Edits to a designed minibinder and what they do at its interface

What is the target? It is a C_GCAxxG_C_C family protein from Eubacteriales, and the chain shown may be only one domain of it.

Target sequence: MLKDVAKKYYLNGYNCAEAMLYAGDEYYQLGLDKSIFKVMAGFGGGVNTEDLCGVVSGSVALLGVLFVEKNAYGSEHIKELTKEFIEAFKKTKGSMNCKELKDQYRDEKEKCSCVVESGAAVLEEIIKGFQKTKETTM

The binder is a 77-residue minibinder, and its starting sequence is the first baseline: MLKSAEDLVQEVAELVMGNILPMIILENSYLLRNQVRRAAERRGDKELEAYLSDDKNMDAAVKELKKELKRRAKARQ

Computed backbone of the complex, before any changes:
Amino acid sequence: MLKDVAKKYYLNGYNCAEAMLYAGDEYYQLGLDKSIFKVMAGFGGGVNTEDLCGVVSGSVALLGVLFVEKNAYGSEHIKELTKEFIEAFKKTKGSMNCKELKDQYRDEKEKCSCVVESGAAVLEEIIKGFQKTKETTM
Amino acid sequence: MLKSAEDLVQEVAELVMGNILPMIILENSYLLRNQVRRAAERRGDKELEAYLSDDKNMDAAVKELKKELKRRAKARQ
């Protein structure tokens, strides 16, 4: 499952934003250029200000990798899918704010791994749901 | 198209069809270019890598890959 791979990276030296993209690359065998992961380094720790959760920014980045060929406005699905992710993530975890999520979910040993797992689970379900929608419109 | 590139397209098509991602997501040209590039690198074929470093040649390979993926997807239905 995507969540298990994301937790693996998160607990092995990567921040939550990095972990989401590394997990997507490994789990889906995307063949991403290694330089793309450097882009995510600054999104950890809620953009290092305890604001936007790195699981959110990392998940949105992965959606971009999967659904954007040229640019945002040329993508048929990126806007809708990011909104869907955000709505589902907020329904599951109650917030997108790093400080609020840390206050609720941070564990002494596993840090925010349950937030990472939840974000990855929501993301995998969105990806599965997208396939089902396209199969019925064949 | 270089014969080794035609052969690579068939290899990549098989790998993509075995991926857990839905075909409709994987037929993204950005992702297919990544798959073709990595497959060529795995072979260590310097002539093939140089051939595919030209965007026209890579675009042609990706176009053929998309055709092959559609063919295989229909055969699976």

Where does the binder sit? The target's site combines helix residues (Tyr27, Tyr28, Ile36, Val65, Leu66, Phe67, Glu124, Ile127, Phe130, Gln131, Lys134, Glu135) with loop residues (Gln29 to Asp33, Val68, Glu69, Met138). It is greasy in the middle, with charged residues around it. All structures and outcomes here are computed from models and interface scores; none is measured. Each step below changes two binder residues and is compared with the baseline, the best design so far.

What happens with Ile24→Glu in the binder's second helix and Asn34→Val in its third? This step ranks far worse, and the baseline stays. In the baseline, Ile24 rests against the target's Phe130 and Lys134, while Asn34 sits against its Gly31. The variant has no reliably predicted placement, so its new contacts cannot be read. A likely factor is the charge that Glu24 brings to a greasy patch, though Val34 arrives with it.

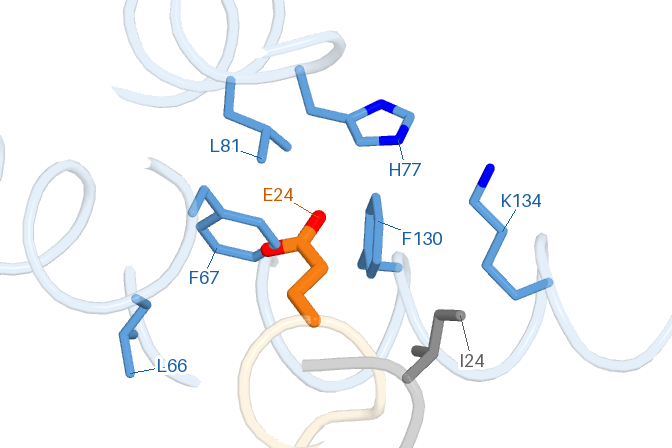
Ile24→Glu laid onto the earlier pose, with the old side chain gray, the new one orange, and target residues Leu66, Phe67, Phe130 and Lys134 among those in blue. Each close-up shows one of several predicted models, with close polar atoms joined by dashes; the description keeps to bonds found in a majority of the models.

What do Arg37→Phe and Arg38→His do, side by side in the third helix? Together they are predicted to be strongly deleterious, so the baseline is unchanged. Arg37 had hydrogen-bonded to the backbone of the target's Gly31, and Arg38 had lain against the same glycine. The model finds no dependable pose for the pair. Phe37 cannot make the side-chain hydrogen bond, which probably hurts, but the share of each replacement is unknown.

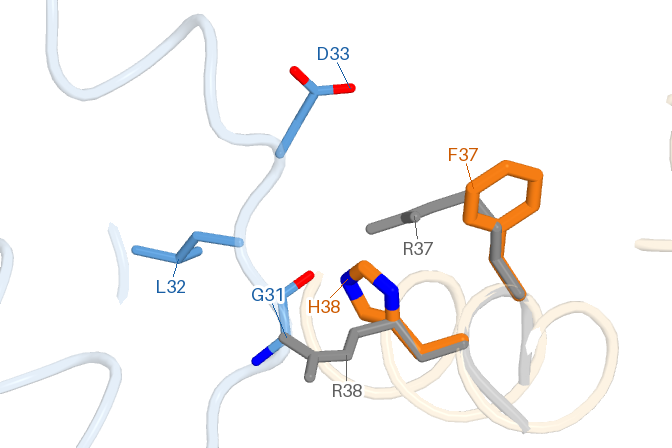
Arg37→Phe and Arg38→His laid onto the earlier pose, near target residues Gly31, Leu32 and Asp33.

Does the interface accept Ile24→Asp in the second helix with Leu31→Phe in the third? By the score this step is neutral, and the baseline is kept. Phe31 still covers the target's Leu30 and Leu66, as Leu31 did, presumably because both side chains are greasy. Asp24 gives up Phe130 and Lys134 and only grazes the target's Lys128. The binder also settles in a different pose, so the two residues cannot be judged separately.

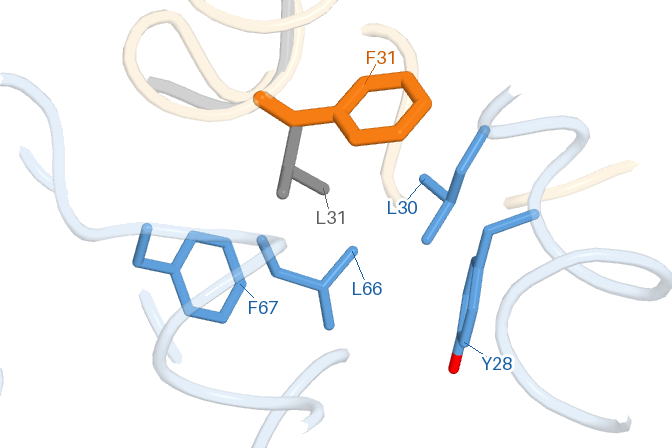
Leu31→Phe, with the old binder laid onto the new pose, near target residues Tyr28, Leu30, Leu66 and Phe67.

How does the design respond to Asn19→His, in the loop before the second helix, and Tyr30→Phe, at the start of the third? Predicted affinity increases, and this variant becomes the baseline. His19 keeps the hydrogen bond to the backbone of the target's Tyr28 and now also lies against that residue, perhaps helped by its aromatic ring. Phe30 holds the same contact with the target's Leu32. Nearby, the binder's Leu21 and Met23 gain contacts with the target's Gln131 and Lys134. The gain belongs to the pair.

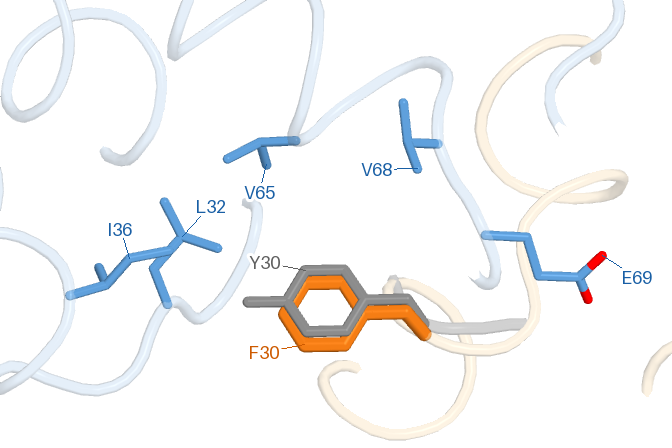
Tyr30→Phe near target residues Leu32, Ile36, Val65, Val68 and Glu69.

What if Ser29→Glu and Leu31→Met are made in the third helix? The step ranks worse and is not carried forward. Ser29 had hydrogen-bonded to the target's Glu69 through both its backbone and its side chain; Glu29 keeps only the backbone bond and places like charge near Glu69, a plausible cost. Met31 trades the target's Leu30 and Leu66 for Val65. A new salt bridge from the binder's Glu27 to the target's Lys134 does not make up the difference.

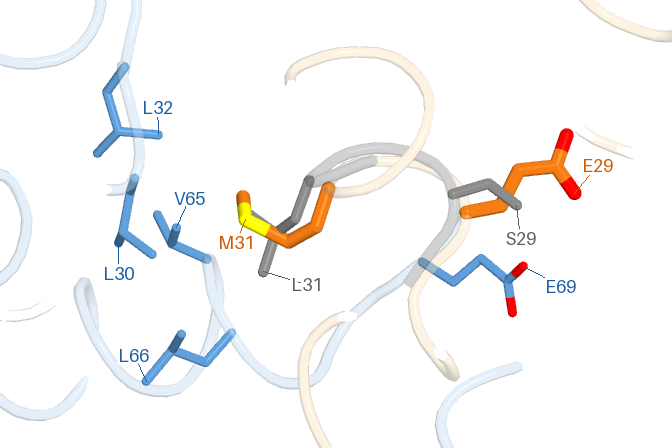
Ser29→Glu and Leu31→Met near target residues Leu30, Leu32, Val65, Leu66 and Glu69.

Can Arg38→His in the third helix be paired with Lys66→Ala in the fifth? The result is inferior by a wide margin, and the baseline stands. Arg38 had hydrogen-bonded to the target's Gln29, at both side chain and backbone, and lain against Gly31. Lys66 had formed a salt bridge with the target's Glu69. No trustworthy placement emerges for the variant. Alanine has no charge to offer Glu69, which may be part of the loss.

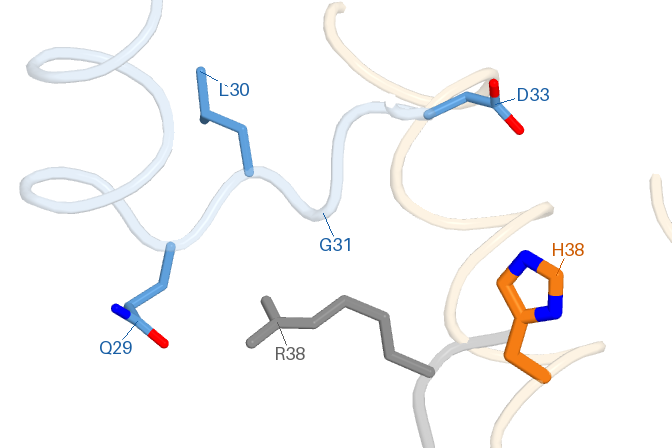
Arg38→His laid onto the earlier pose, near target residues Gln29, Leu30, Gly31 and Asp33.

What follows from Leu21→Phe in the loop and Met23→His in the second helix? Predicted affinity drops sharply, and the baseline remains. Leu21 had nestled among the target's Tyr28, Ile127 and Gln131; Met23 had reached Gln131, Lys134, Glu135 and Met138. The variant's pose is too uncertain to show what replaces these contacts. The larger Phe21 may be hard to fit, but His23 changes at the same time.

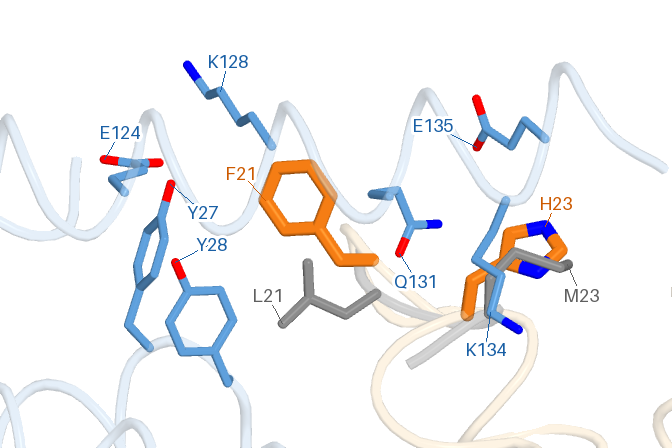
Leu21→Phe and Met23→His near target residues Tyr27, Tyr28, Glu124, Lys128, Gln131, Lys134 and Glu135.

And if Arg38→Phe is joined by Lys66→Phe, one in the third helix and one in the fifth? This is strongly deleterious by prediction, so nothing changes in the baseline. At stake are Arg38's contacts with the target's Gln29 and Gly31, and Lys66's salt bridge with its Glu69. Again the binder has no confident position. Two positive charges disappear, and phenylalanine can replace neither the salt bridge nor the side-chain hydrogen bonds, a probable reason for the loss.

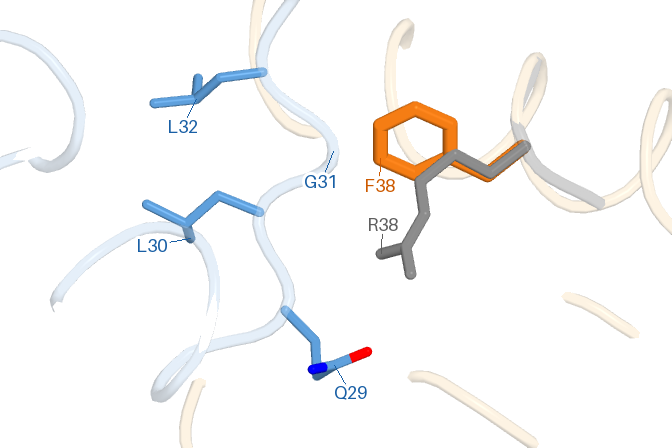
Arg38→Phe laid onto the earlier pose, near target residues Gln29, Leu30, Gly31 and Leu32.

How do Ile24→Val in the second helix and Arg38→Tyr in the third fare? The pair ranks worse, and the baseline holds. Val24 retains every contact of Ile24: the target's Leu66, Phe67, Phe130 and Gln131. Tyr38, by contrast, has no lasting contact with the target, and the binder's Asn34 and Arg37 lose their hydrogen bonds to the backbone of the target's Gly31. The contacts therefore point towards position 38, without proving it.

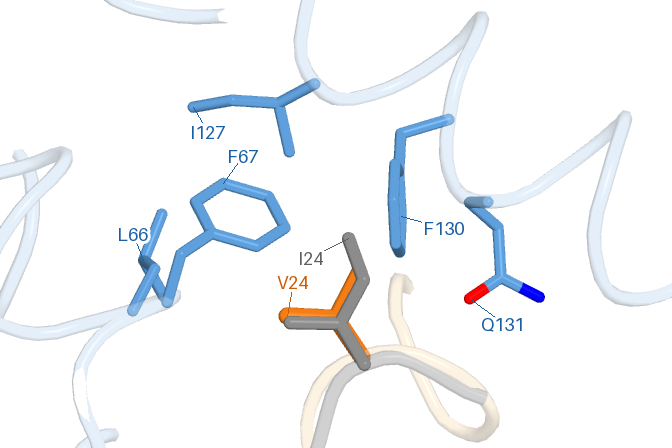
Ile24→Val near target residues Leu66, Phe67, Ile127, Phe130 and Gln131.

Does extra bulk help in the second helix, with Pro22→Met and Ile24→Trp? It ranks far worse, and the baseline is retained. Pro22 had touched the target's Gln131, and Ile24 had filled the patch formed by Leu66, Phe67 and Phe130. The prediction gives no settled pose for the variant. Tryptophan is much larger than isoleucine and may not fit there, though Met22 could also contribute.

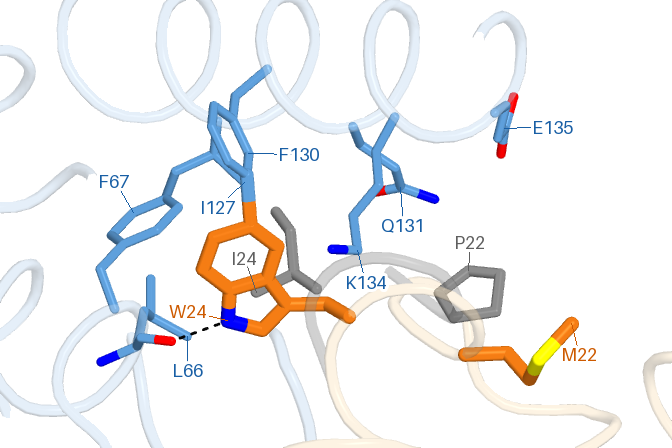
Pro22→Met and Ile24→Trp near target residues Leu66, Phe67, Ile127, Phe130, Gln131, Lys134 and Glu135.

What do Pro22→Glu in the second helix and Asn34→His in the third bring? The step is inferior by the score, leaving the baseline in place. Glu22 gains a backbone hydrogen bond to the target's Gln131. His34 keeps its bond to the backbone of Gly31, loses the one to Leu30, and lies against Leu32 and Asp33. Contacts around the binder's residues 19 to 24 are reshuffled, with gains and losses. Glu22 adds negative charge to a region that holds the target's Glu135, a possible drawback.

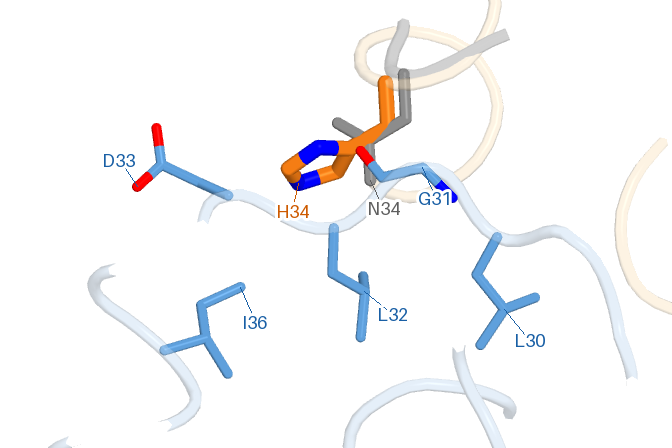
Asn34→His near target residues Leu30, Gly31, Leu32, Asp33 and Ile36.

What about Phe30→Tyr and Arg38→Met, both in the third helix? This variant is superior by the score and becomes the new baseline. The contacts do not explain why. Tyr30 only skims the target's Leu32 and Asp33, where Phe30 had sat firmly on Leu32. Met38 gives up Arg38's hydrogen bonds to Gln29 and keeps only the contact with Gly31. The improvement cannot be assigned to either replacement.

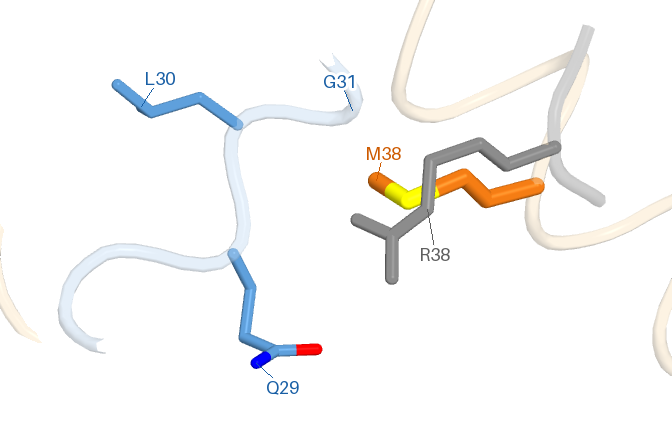
Arg38→Met near target residues Gln29, Leu30 and Gly31.

Can Leu31→Arg in the third helix be combined with Arg76→Gly near the end of the fifth? Predicted affinity falls steeply, and the baseline is kept. Leu31 had covered the target's Leu30 and Leu66, whereas Arg76 had no steady contact to lose. The variant cannot be placed with confidence. A charged side chain among leucines is the likelier problem, but that is an inference.

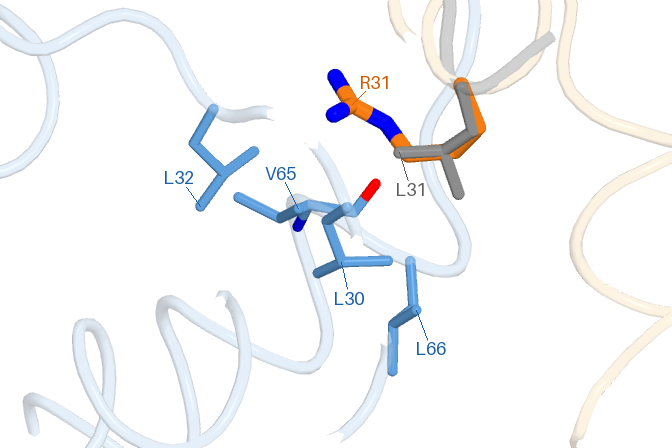
Leu31→Arg near target residues Leu30, Leu32, Val65 and Leu66.

What becomes of the interface with Leu21→Gly in the loop and Pro22→Asp at the start of the second helix? It is predicted to be far worse, so the baseline stays. Neither new residue keeps a steady hold on the target, where Leu21 had touched Tyr28, Ile127 and Gln131, and Pro22 had touched Gln131. The binder's His19 and Ile20 also lose contacts with the target's Tyr28 and Tyr27. Glycine has no side chain to fill the space, a likely part of the loss.

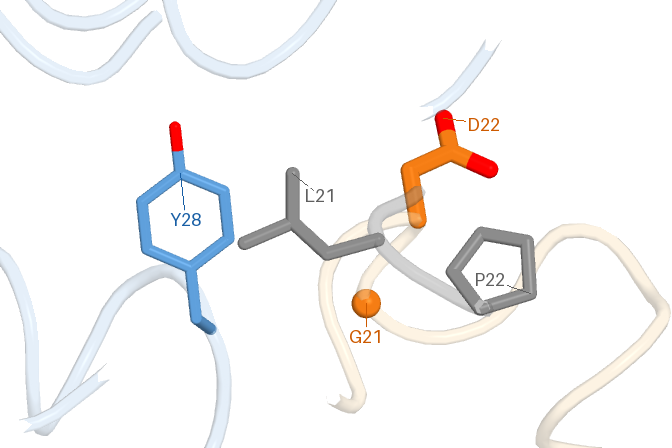
Leu21→Gly and Pro22→Asp, with the old binder laid onto the new pose, near target residue Tyr28.

How do Ile20→Glu in the loop and Pro22→Arg in the second helix change the design? The step ranks better, and its variant is the next baseline. Arg22 forms a salt bridge with the target's Glu135 and a backbone hydrogen bond to Gln131; the pairing of opposite charges probably helps. Glu20 still touches Tyr28 but sits near the like-charged Glu124. The binder's Tyr30 gains hydrogen bonds to the target's Asp33, while Leu21 and Ile24 lose contacts with Gln131.

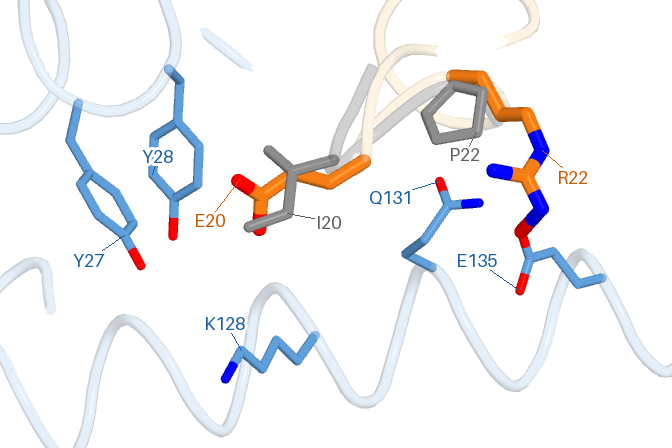
Ile20→Glu and Pro22→Arg near target residues Tyr27, Tyr28, Lys128, Gln131 and Glu135.

Do Met23→Ile in the second helix and Lys66→Arg in the fifth make a difference? Hardly: the step is predicted to be neutral, and the baseline is not replaced. Ile23 keeps Met23's contacts with the target's Gln131, Lys134 and Glu135 and adds Met138, as one greasy side chain stands in for another. Arg66 preserves the positive charge, yet only brushes Glu69 instead of holding the salt bridge.

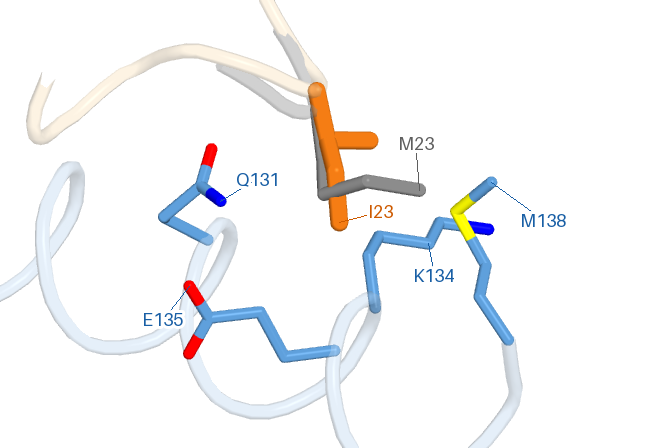
Met23→Ile near target residues Gln131, Lys134, Glu135 and Met138.

Which design is best overall? It is the one with Glu20 and Arg22, which also carries His19 and Met38 and has Tyr30, as at the start. It ranks far better than the starting design, and its interface is predicted with confidence.

Final sequence: MLKSAEDLVQEVAELVMGHELRMIILENSYLLRNQVRMAAERRGDKELEAYLSDDKNMDAAVKELKKELKRRAKARQ

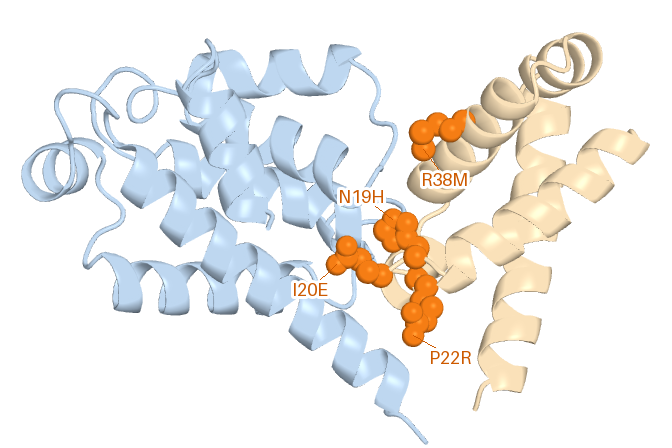
The whole final complex, with the target pale blue, the binder pale orange, and side chains that differ from the start as orange spheres.

What, then, does this target want from a binder? The predictions favor a greasy core framed by well-placed polar and charged groups. Every step changes two residues, so each lesson is provisional.

At position 24, isoleucine suits the target's Leu66, Phe67 and Phe130: no step replacing it ranks better, although the one with aspartate is neutral. Position 31 favors a greasy side chain against Leu30 and Leu66; phenylalanine appears in a neutral step, methionine in a worse one and arginine in a far worse one. Leucine at 21 is best kept, since the steps with phenylalanine and glycine both fail badly. Position 23 seems to accept methionine or isoleucine.

Around the core, position 22 favors arginine, facing Glu135; the steps with glutamate, aspartate and methionine there all lose. Lysine at 66 pairs with Glu69, and the steps that remove its charge rank far worse. Small, polar Ser29 also suits Glu69 better than glutamate appears to. Asn34 and Arg37 hydrogen-bond to the loop around Gly31, and no replacement tried at either ranks better. At 38, methionine is in a winning step, while histidine, phenylalanine and tyrosine appear only in losing ones. His19 comes with a gain, and Tyr30 reaches Asp33 in the final design, but neither effect is isolated.

What is best avoided, then, is charge in the greasy core, negative charge near Glu69 or Glu135, and rings at position 38.